Mutations in a minibinder designed against a Patescibacteria transglycosylase

The target was a transglycosylase SLT domain-containing protein from the Patescibacteria group.

Target sequence: MVLASISGAQSPAQVKELPKVETSVTESSVVKKASNKEIENIMGTEEYVRQYFSDIPIMIRIAKCESTFRQLDKDGKVHRGIVNSRDVGVMQINEHYHLDQANKKDLNIYTIEGNTAYARDLYNREGTQPWSSSKPCWGKYENKELAINVK

Starting binder sequence: DFDPMEGLAVVARRVVKERGGSREDALEHAKPYIKENVSEEDAEEVYEEFLKELTEEAFEKLVEEVKSQ

Predicted complex (target, then binder):
């Protein structure tokens, strides 16, 4: 549980010493208010994504570029894309194109677990192509993560 | 480290690719991106920088890049 309202929103240009920019508190695991909950969701989502995609590190960069590690917004509703509101959750899975297929695979893209698992399935089939629109943000990391580290 | 200009470039690319949108559409979608990702104190400066960088020529190059995919 931590802070940053606009969470991965800690791009250098944004960082005005933002403590968290939204909101949340202390003595308790249980409940923090809406802005604290957004910060907790983002920190938990980043940790989940880094662990889940430790074998495919470019997907961690893609998650940051696509959603700034946002699965849910501060009101508890799923995060949706600014340009296309049908893009859903941490990996910005477009529900118009993917919801039926995700449902057939029993993957709920409105949860972090289903969103990332569906994204892994997409990656296994198509590589990074489904996220090509955000390549200006993550593309510089593509070679760094893999074949080079082998030797 | 996330640079808001990189995020704004993604916004503009998506406007072109997903909406067939104009330069004006890209500028309009930049506003909610900035509200979400940039402090209020810096928002105007970031928008003005994006406006300077997204010239008509730059936008035409972006459209050409998207179409070549």
């Amino acid at each position: 549980m931590v802070l940053a309202s606009i969470s991965g929103a800690q791009s250098p240009a944004q960082v005005k010493e933002l403590p968290k920019v939204e909101t949340s508190v202390t003595e308790s695991s249980v409940v923090k208010k809406a802005s604290n909950k957004e910060i907790e969701n983002i920190m938990g989502t980043e940790e989940y994504v880094r662990q889940y995609f430790s074998d495919i590190p470019i997907m961690i960069r893609i998650a940051k570029c696509e959603s700034t590690f946002r699965q849910l917004d501060k009101d508890g509703k799923v995060h949706r894309g600014i340009v296309n509101s049908r893009d859903v959750g941490v990996m910005q899975i477009n529900e118009h194109y993917h919801l039926d297929q995700a449902n057939k695979k029993d993957l709920n893209i409105y949860t972090i677990e289903g969103n990332t698992a569906y994204a892994r399935d997409l990656y296994n089939r198509e590589g990074t192509q489904p996220w090509s629109s955000s390549k200006p943000c993550w593309g510089k990391y593509e070679n760094k993560e893999l074949a080079i580290n082998v030797k | 480290d996330f640079d808001p200009m990189e995020g704004l470039a993604v916004v503009a690319r998506r406007v072109v690719k997903e909406r067939g949108g104009s330069r004006e559409d890209a500028l309009e979608h930049a506003k909610p991106y900035i509200k979400e990702n940039v402090s209020e104190e810096d928002a105007e400066e970031v928008y003005e920088e994006f406006l300077k960088e997204l010239t008509e020529e730059a936008f035409e190059k972006l459209v050409e890049e998207v179409k070549s995919q």

All structures and binding outcomes described here are computational predictions, and none was measured.

The first trial put valine in place of Tyr33, a residue in the binder's second helix that lay against target Ile82. Predicted binding was reduced, and the starting design remained the parent sequence. The variant could not be placed reliably on the target. Valine may be too short to cover Ile82 as the aromatic ring had.

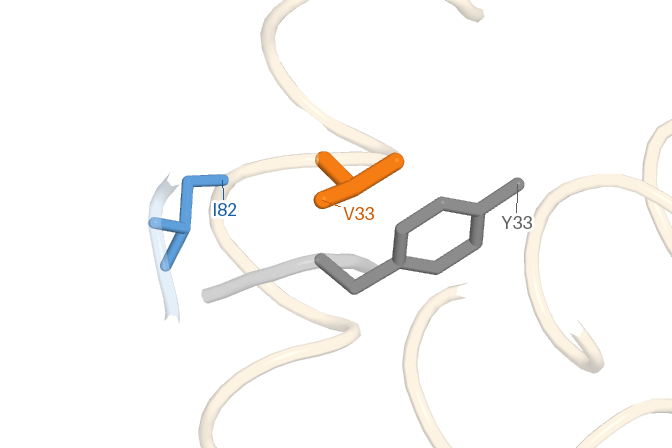
Valine in place of Tyr33 beside target Ile82, with the old side chain in gray, the new one in orange and target residues in blue. These views use one predicted model apiece and draw its polar contacts as dashes; some don't hold up in repeat predictions, and the text doesn't count them.

Trial 2 combined two loop mutations, leucine in place of Phe2 and asparagine in place of Ser39. Phe2 had only grazed target Lys64, and Ser39 had no lasting contact. Predicted binding was essentially unchanged, and neither mutation was kept. Leu2 rested on target Cys137 and Asn39 formed a backbone-to-backbone hydrogen bond with target Val30, but binder Glu36 left target Arg70. These changes may have offset one another.

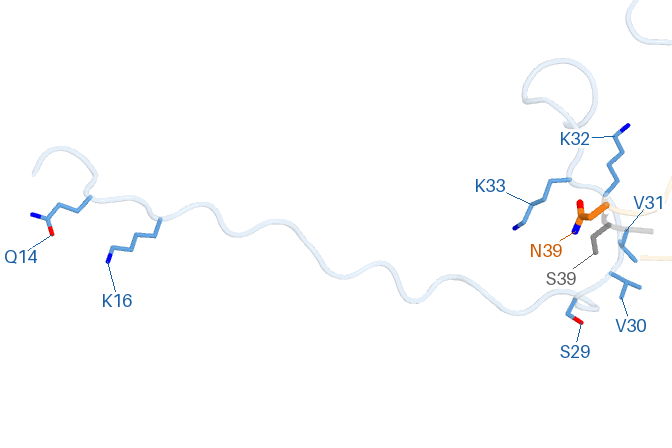
Asparagine in place of Ser39, with target residues including Ser29, Val30 and Val31.

Trial 3 introduced glutamine in place of Arg13, which lay against target Ser133 and Pro136 from the first helix, and lysine in place of Asn37, which brushed target Thr68 and Arg70 from the second. The variant ranked worse than the parent sequence and had no dependable binding position. Glutamine lacks arginine's reach, and lysine could be repelled by Arg70, so either might have been responsible.

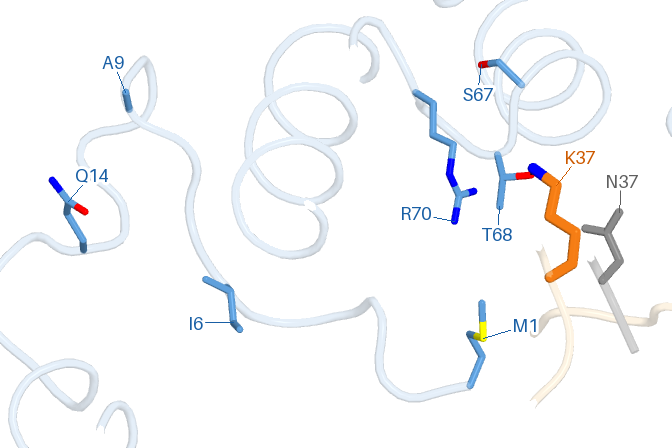
Lysine in place of Asn37, with target residues including Ser67, Thr68 and Arg70.

In trial 4, lysine in place of Arg13 was the only mutation, again at the contact with target Ser133 and Pro136. Predicted affinity was lower, and the binder's placement was uncertain. Positive charge alone was therefore insufficient, suggesting that arginine's length and flat guanidinium group suit this surface.

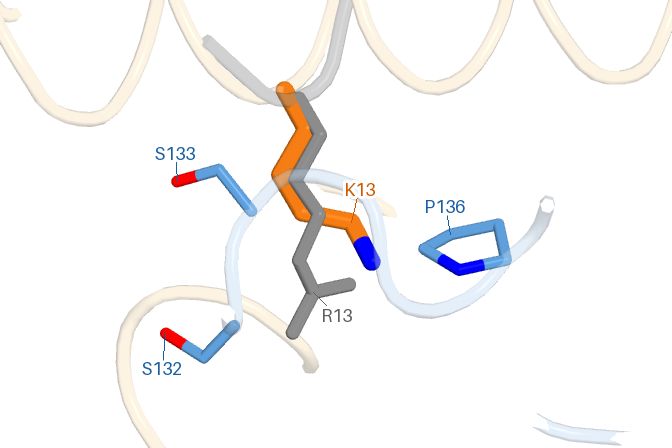
Lysine in place of Arg13, overlaid on the parent pose near target Ser132, Ser133 and Pro136.

Trial 5 placed phenylalanine in place of Asp1 and threonine in place of Pro4. The terminal Asp1 had lightly touched target Arg61, Lys64 and Tyr141, while Pro4, at the start of the first helix, had no steady partner. The variant scored below the parent sequence. No reliable complex emerged to explain this, although the mutations removed both an acid near basic target residues and a proline that may help start the helix.

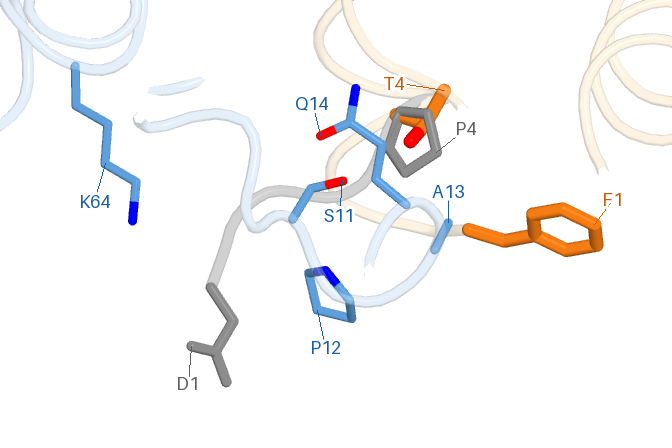
Phenylalanine in place of Asp1 and threonine in place of Pro4, overlaid on the parent pose with target residues including Gln14 and Lys64.

Trial 6 shortened two side chains in the first helix, with lysine in place of Arg14 and aspartate in place of Glu18. Arg14 had formed a salt bridge with target Glu66 and lain against Val83 and Ser133. Glu18 had hydrogen-bonded to target Asn84, close to the like-charged Asp87. The modelled interaction became much stronger, and this variant became the parent sequence. Both new residues kept the same partners, and binder Val11 now met target Val83. Shorter side chains may have let the helix sit closer, but the contacts scarcely explained so large a gain, and neither mutation was tested alone.

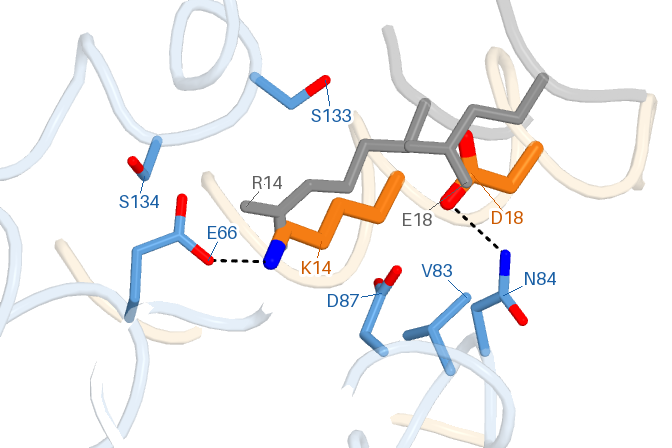
Lysine in place of Arg14 and aspartate in place of Glu18, with target Glu66, Val83, Asn84, Asp87, Ser133 and Ser134.

Trial 7 tested phenylalanine in place of Glu6, a first-helix residue that touched target Cys137 and formed a salt bridge with Lys140. Predicted affinity was much lower. The ring lay against both target residues but could not pair with the lysine's charge, which suggests that nonpolar contact was a poor substitute for the salt bridge.

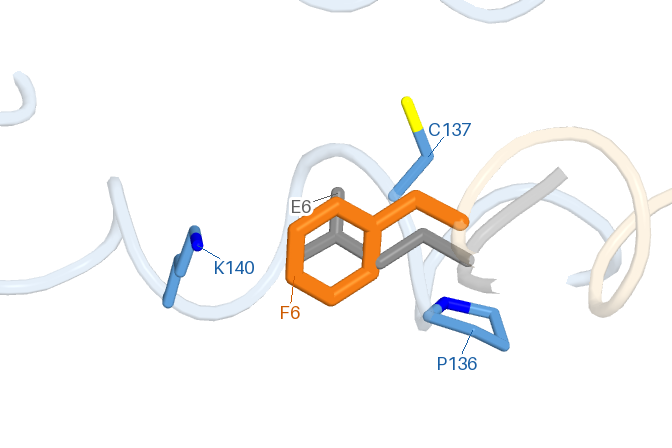
Phenylalanine in place of Glu6, with target Pro136, Cys137 and Lys140.

In trial 8, the second helix received phenylalanine in place of His29, which had rested on target Val83. Predicted binding was improved, and the mutation was carried forward. Phe29 reached target Ile82 as well as Val83. These adjacent loop residues offer a hydrophobic patch, which probably suits a nonpolar ring better than the more polar imidazole.

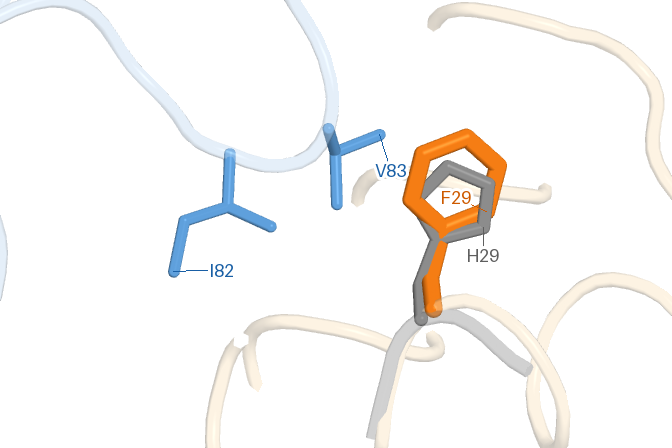
Phenylalanine in place of His29, with target Ile82 and Val83.

Trial 9 paired leucine in place of Phe2 with tryptophan in place of Tyr33. In the parent sequence, Phe2 lay against target Val31 and Tyr33 against Ile82. The variant ranked better, and both mutations were kept. Trp33 stayed on Ile82, while Leu2 made only glancing contact with target Arg61, Lys64, Thr68 and Cys137. The binder shifted, and its Glu6 gained a salt bridge with target Arg61, its Glu36 a backbone hydrogen bond with Arg70, and its Asn37 a hydrogen bond with Thr68. The larger ring may have favored this seating, but its effect could not be separated from that of Leu2.

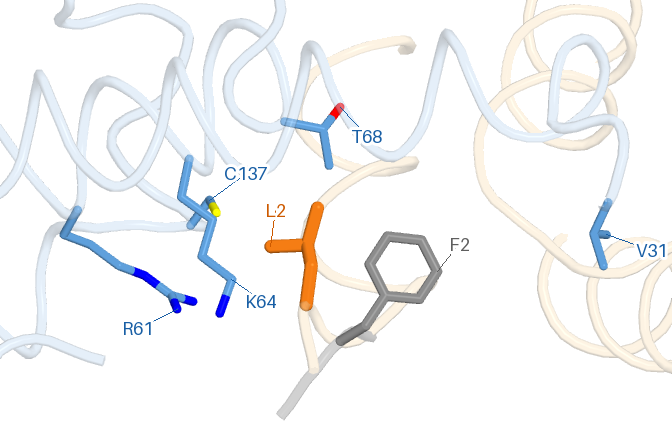
Leucine in place of Phe2, with target Val31, Arg61, Lys64, Thr68 and Cys137.

Trial 10 used alanine in place of Leu2, with its light contacts around target Lys64 and Cys137, and tyrosine in place of Val10, which sat on target Ser134 from the first helix. Predicted binding was sharply reduced, and no convincing arrangement of the complex was found. Tyrosine may have been too bulky for the space at Ser134, though the loss of leucine could also have mattered.

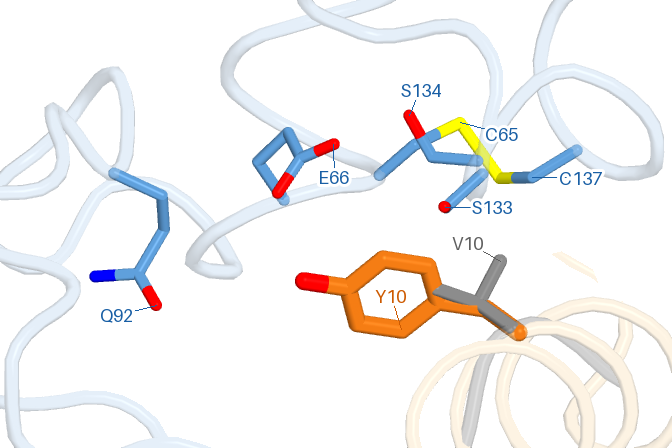
Tyrosine in place of Val10, overlaid on the parent pose with target residues including Glu66, Ser133, Ser134 and Cys137.

Trial 11 altered the second helix with tryptophan in place of Pro32, which touched target Ile82, and glutamine in place of Asn37, which hydrogen-bonded to target Thr68 and Arg70. This variant scored far below the parent sequence. Trp32 met target Met1 instead of Ile82, and Gln37 only skimmed the asparagine's partners. The binder moved, separating its Trp33 from Ile82 and breaking the salt bridges from its Asp1 to target Lys64 and its Glu6 to Arg61. Either larger side chain could have upset the fit.

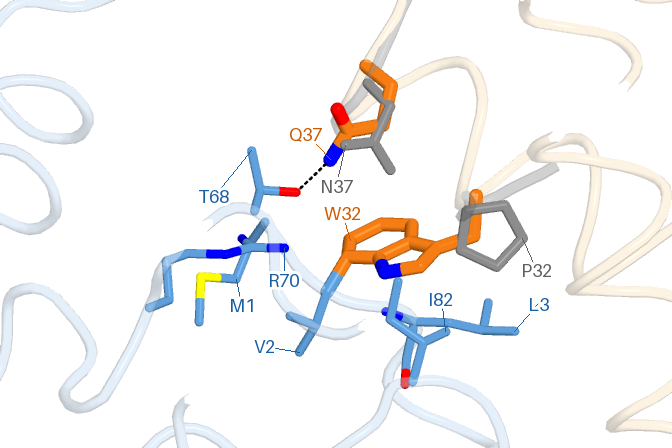
Tryptophan in place of Pro32 and glutamine in place of Asn37, with target residues including Met1, Thr68, Arg70 and Ile82.

Trial 12 introduced tryptophan in place of Glu6 and tyrosine in place of Asn37. Glu6 had paired with target Arg61 and Lys140 and touched Cys137, while Asn37 had bonded to Thr68 and Arg70. The modelled interaction became much weaker. Trp6 made little contact, and Tyr37 lay against Arg70 and Ile82, keeping a hydrogen bond to Arg70 but not Thr68. In the shifted complex, binder Arg13 bonded to the backbone of target Ser133, but binder Asp1, Arg19 and Glu36 lost interactions. Removal of the Glu6 charge probably contributed, as in trial 7.

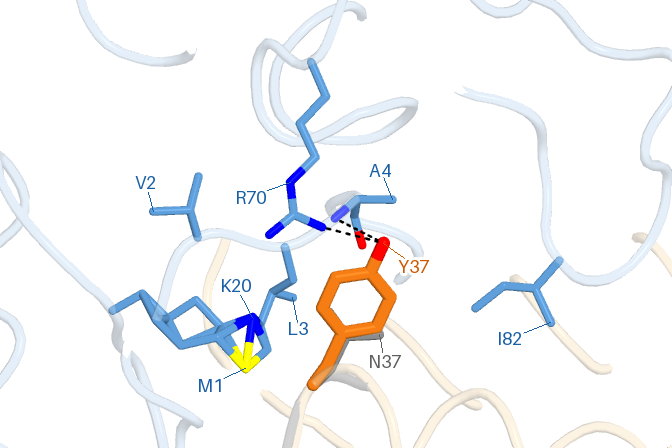
Tyrosine in place of Asn37, with the parent binder overlaid on the new pose and target residues including Arg70 and Ile82.

Trial 13 involved the target's hydrophobic loop, with isoleucine in place of Val11, now only brushing target Val83, and leucine in place of Trp33, which covered Ile82. The variant ranked far worse. Ile11 settled against Val83 and binder Val10 reached target Pro136, but Leu33 hardly met Ile82. The binder shifted and lost the bonds to target Arg61, Arg70 and Thr68 gained in trial 9. Together with trial 1, this suggested that position 33 needs a large aromatic ring, although Ile11 may have shared the cost.

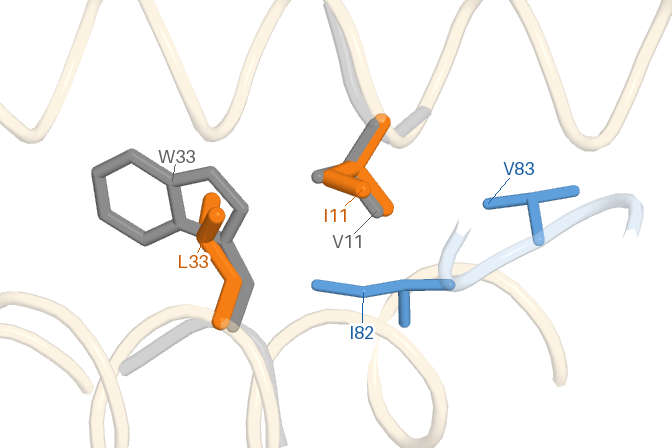
Leucine in place of Trp33 and isoleucine in place of Val11 near target Ile82 and Val83, with the parent binder overlaid on the new pose.

Trial 14 tested tyrosine in place of Leu2 and valine in place of Ala9. Both old residues had made faint contacts, Leu2 around target Lys64 and Cys137, and Ala9, in the first helix, with Pro136. Predicted affinity was lower. The larger side chains pressed more fully on those residues, and binder Arg13 bonded to the backbone of target Ser132 and Ser133. However, binder Glu6 lost its salt bridge with target Arg61 and binder Arg19 no longer lay against Val83, which may have outweighed the additions.

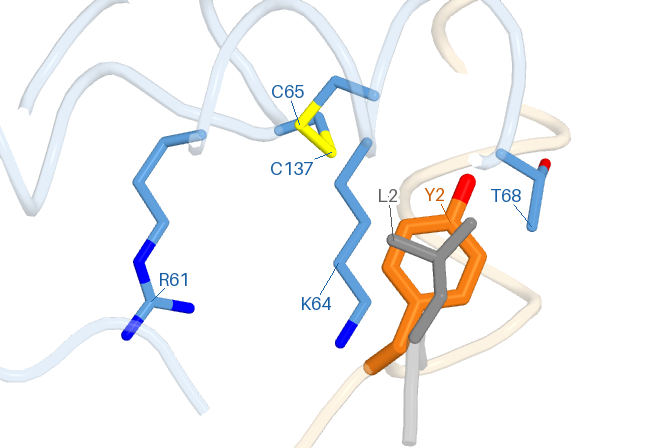
Tyrosine in place of Leu2, with target Arg61, Lys64, Cys65, Thr68 and Cys137.

Trial 15 combined glutamine in place of Glu6, the partner of target Arg61, Lys140 and Cys137, with leucine in place of Ala9, at the edge of target Pro136. Predicted binding was reduced. The binder moved, with its Leu9 against Pro136 and its Arg13 bonded to the Ser133 backbone, while Gln6 kept only Cys137. Glutamine has about the size of glutamate without its charge, so the missing salt bridges were a likely cause, though Leu9 was not tested alone.

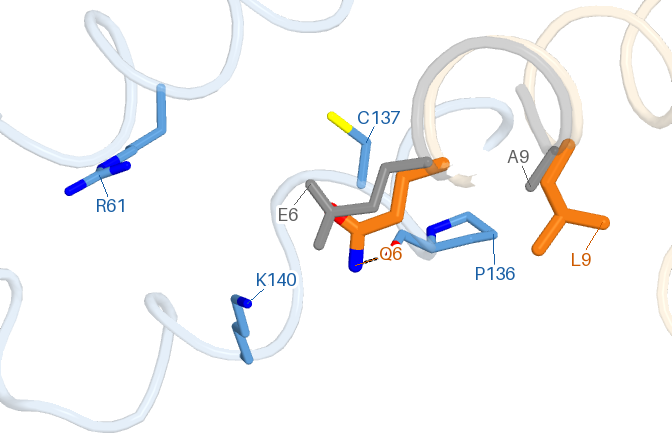
Glutamine in place of Glu6 and leucine in place of Ala9, with target Arg61, Pro136, Cys137 and Lys140.

Trial 16 put leucine in place of Val10, which sat on target Ser134, and arginine in place of Lys14, which paired with target Glu66 and touched Val83 and Ser133. The modelled interaction weakened greatly. The new residues kept those partners except Ser133, but the binder shifted, its Asp1 leaving target Lys64 and its Glu6 leaving Arg61 and Cys137. Extra bulk on this helix face may have prevented close seating, consistent with trials 6 and 10.

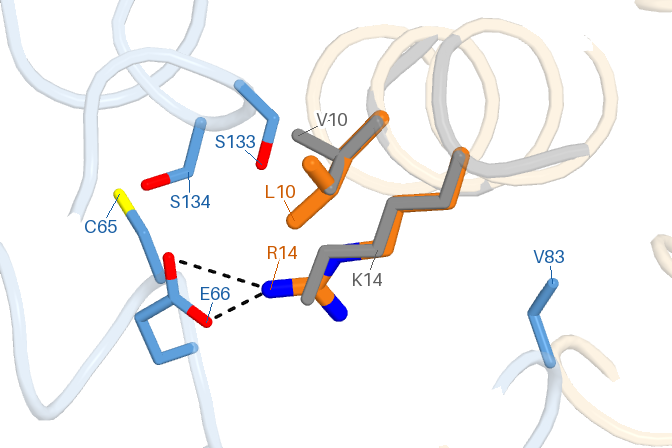
Arginine in place of Lys14 and leucine in place of Val10, with the parent binder overlaid on the new pose near target Glu66, Val83, Ser133 and Ser134.

Trial 17 introduced aspartate in place of Glu6, which spanned target Arg61 and Lys140 beside Cys137, and proline in place of Val11, which grazed target Val83. The variant scored below the parent sequence. In a shifted complex, Asp6 kept Lys140 and Cys137 but not Arg61, and Pro11 remained at the margin of Val83. Aspartate may be too short to span the basic residues, and proline may have distorted the helix.

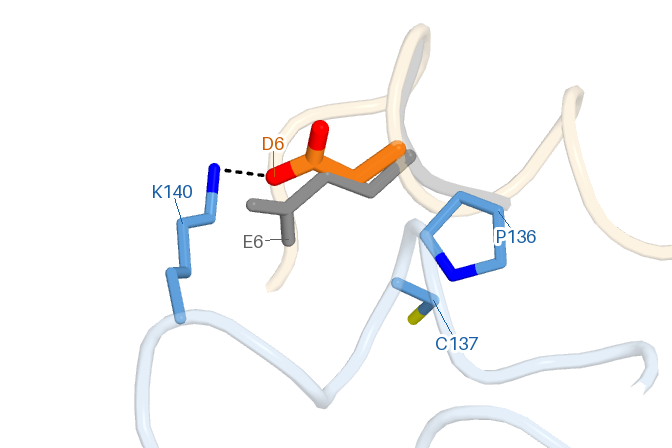
Aspartate in place of Glu6, with the parent binder overlaid on the new pose near target Pro136, Cys137 and Lys140.

The best design was the one from trial 9, carrying Leu2, Lys14, Asp18, Phe29 and Trp33. It ranked far better than the starting design, and its interface was predicted with confidence.

Final binder sequence: DLDPMEGLAVVARKVVKDRGGSREDALEFAKPWIKENVSEEDAEEVYEEFLKELTEEAFEKLVEEVKSQ

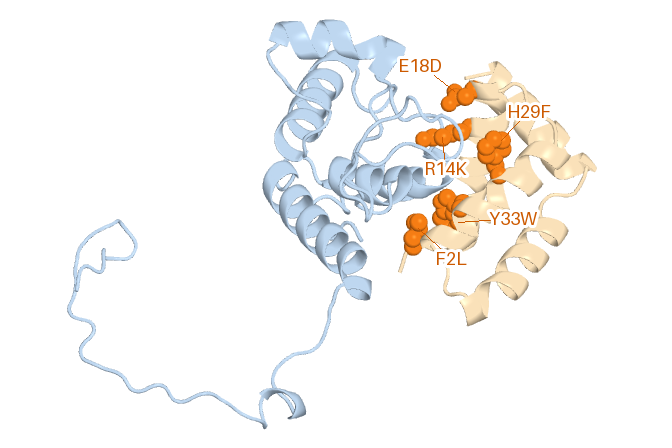
The final complex, with the target in pale blue, the binder in pale orange and side chains that differ from the start as orange spheres.

Overall, the predictions favored a binder that covers target Ile82 and Val83 with aromatic rings at positions 29 and 33, supported by its Val15, Arg19 and Pro32. They also favored acids facing the target's basic residues, with Asp1 at Lys64 and especially Glu6 between Arg61 and Lys140. Along the first helix, the preferred combination was a compact Val10 on target Ser134, Arg13 on Ser133 and Pro136, Lys14 paired with Glu66, and Asp18 bonded to Asn84. In the second helix, the short, polar Asn37 suited target Thr68 and Arg70.

The predictions argued against removing the charge at binder position 6 or putting lysine at 13. With less certainty, since the evidence came mostly from paired mutations, they disfavored a shorter acid at 6, aliphatic residues at 33, and added bulk at 9, 10, 14, 32 or 37. New contacts did not by themselves raise predicted affinity, and variants that gave up established salt bridges and hydrogen bonds for them generally ranked worse.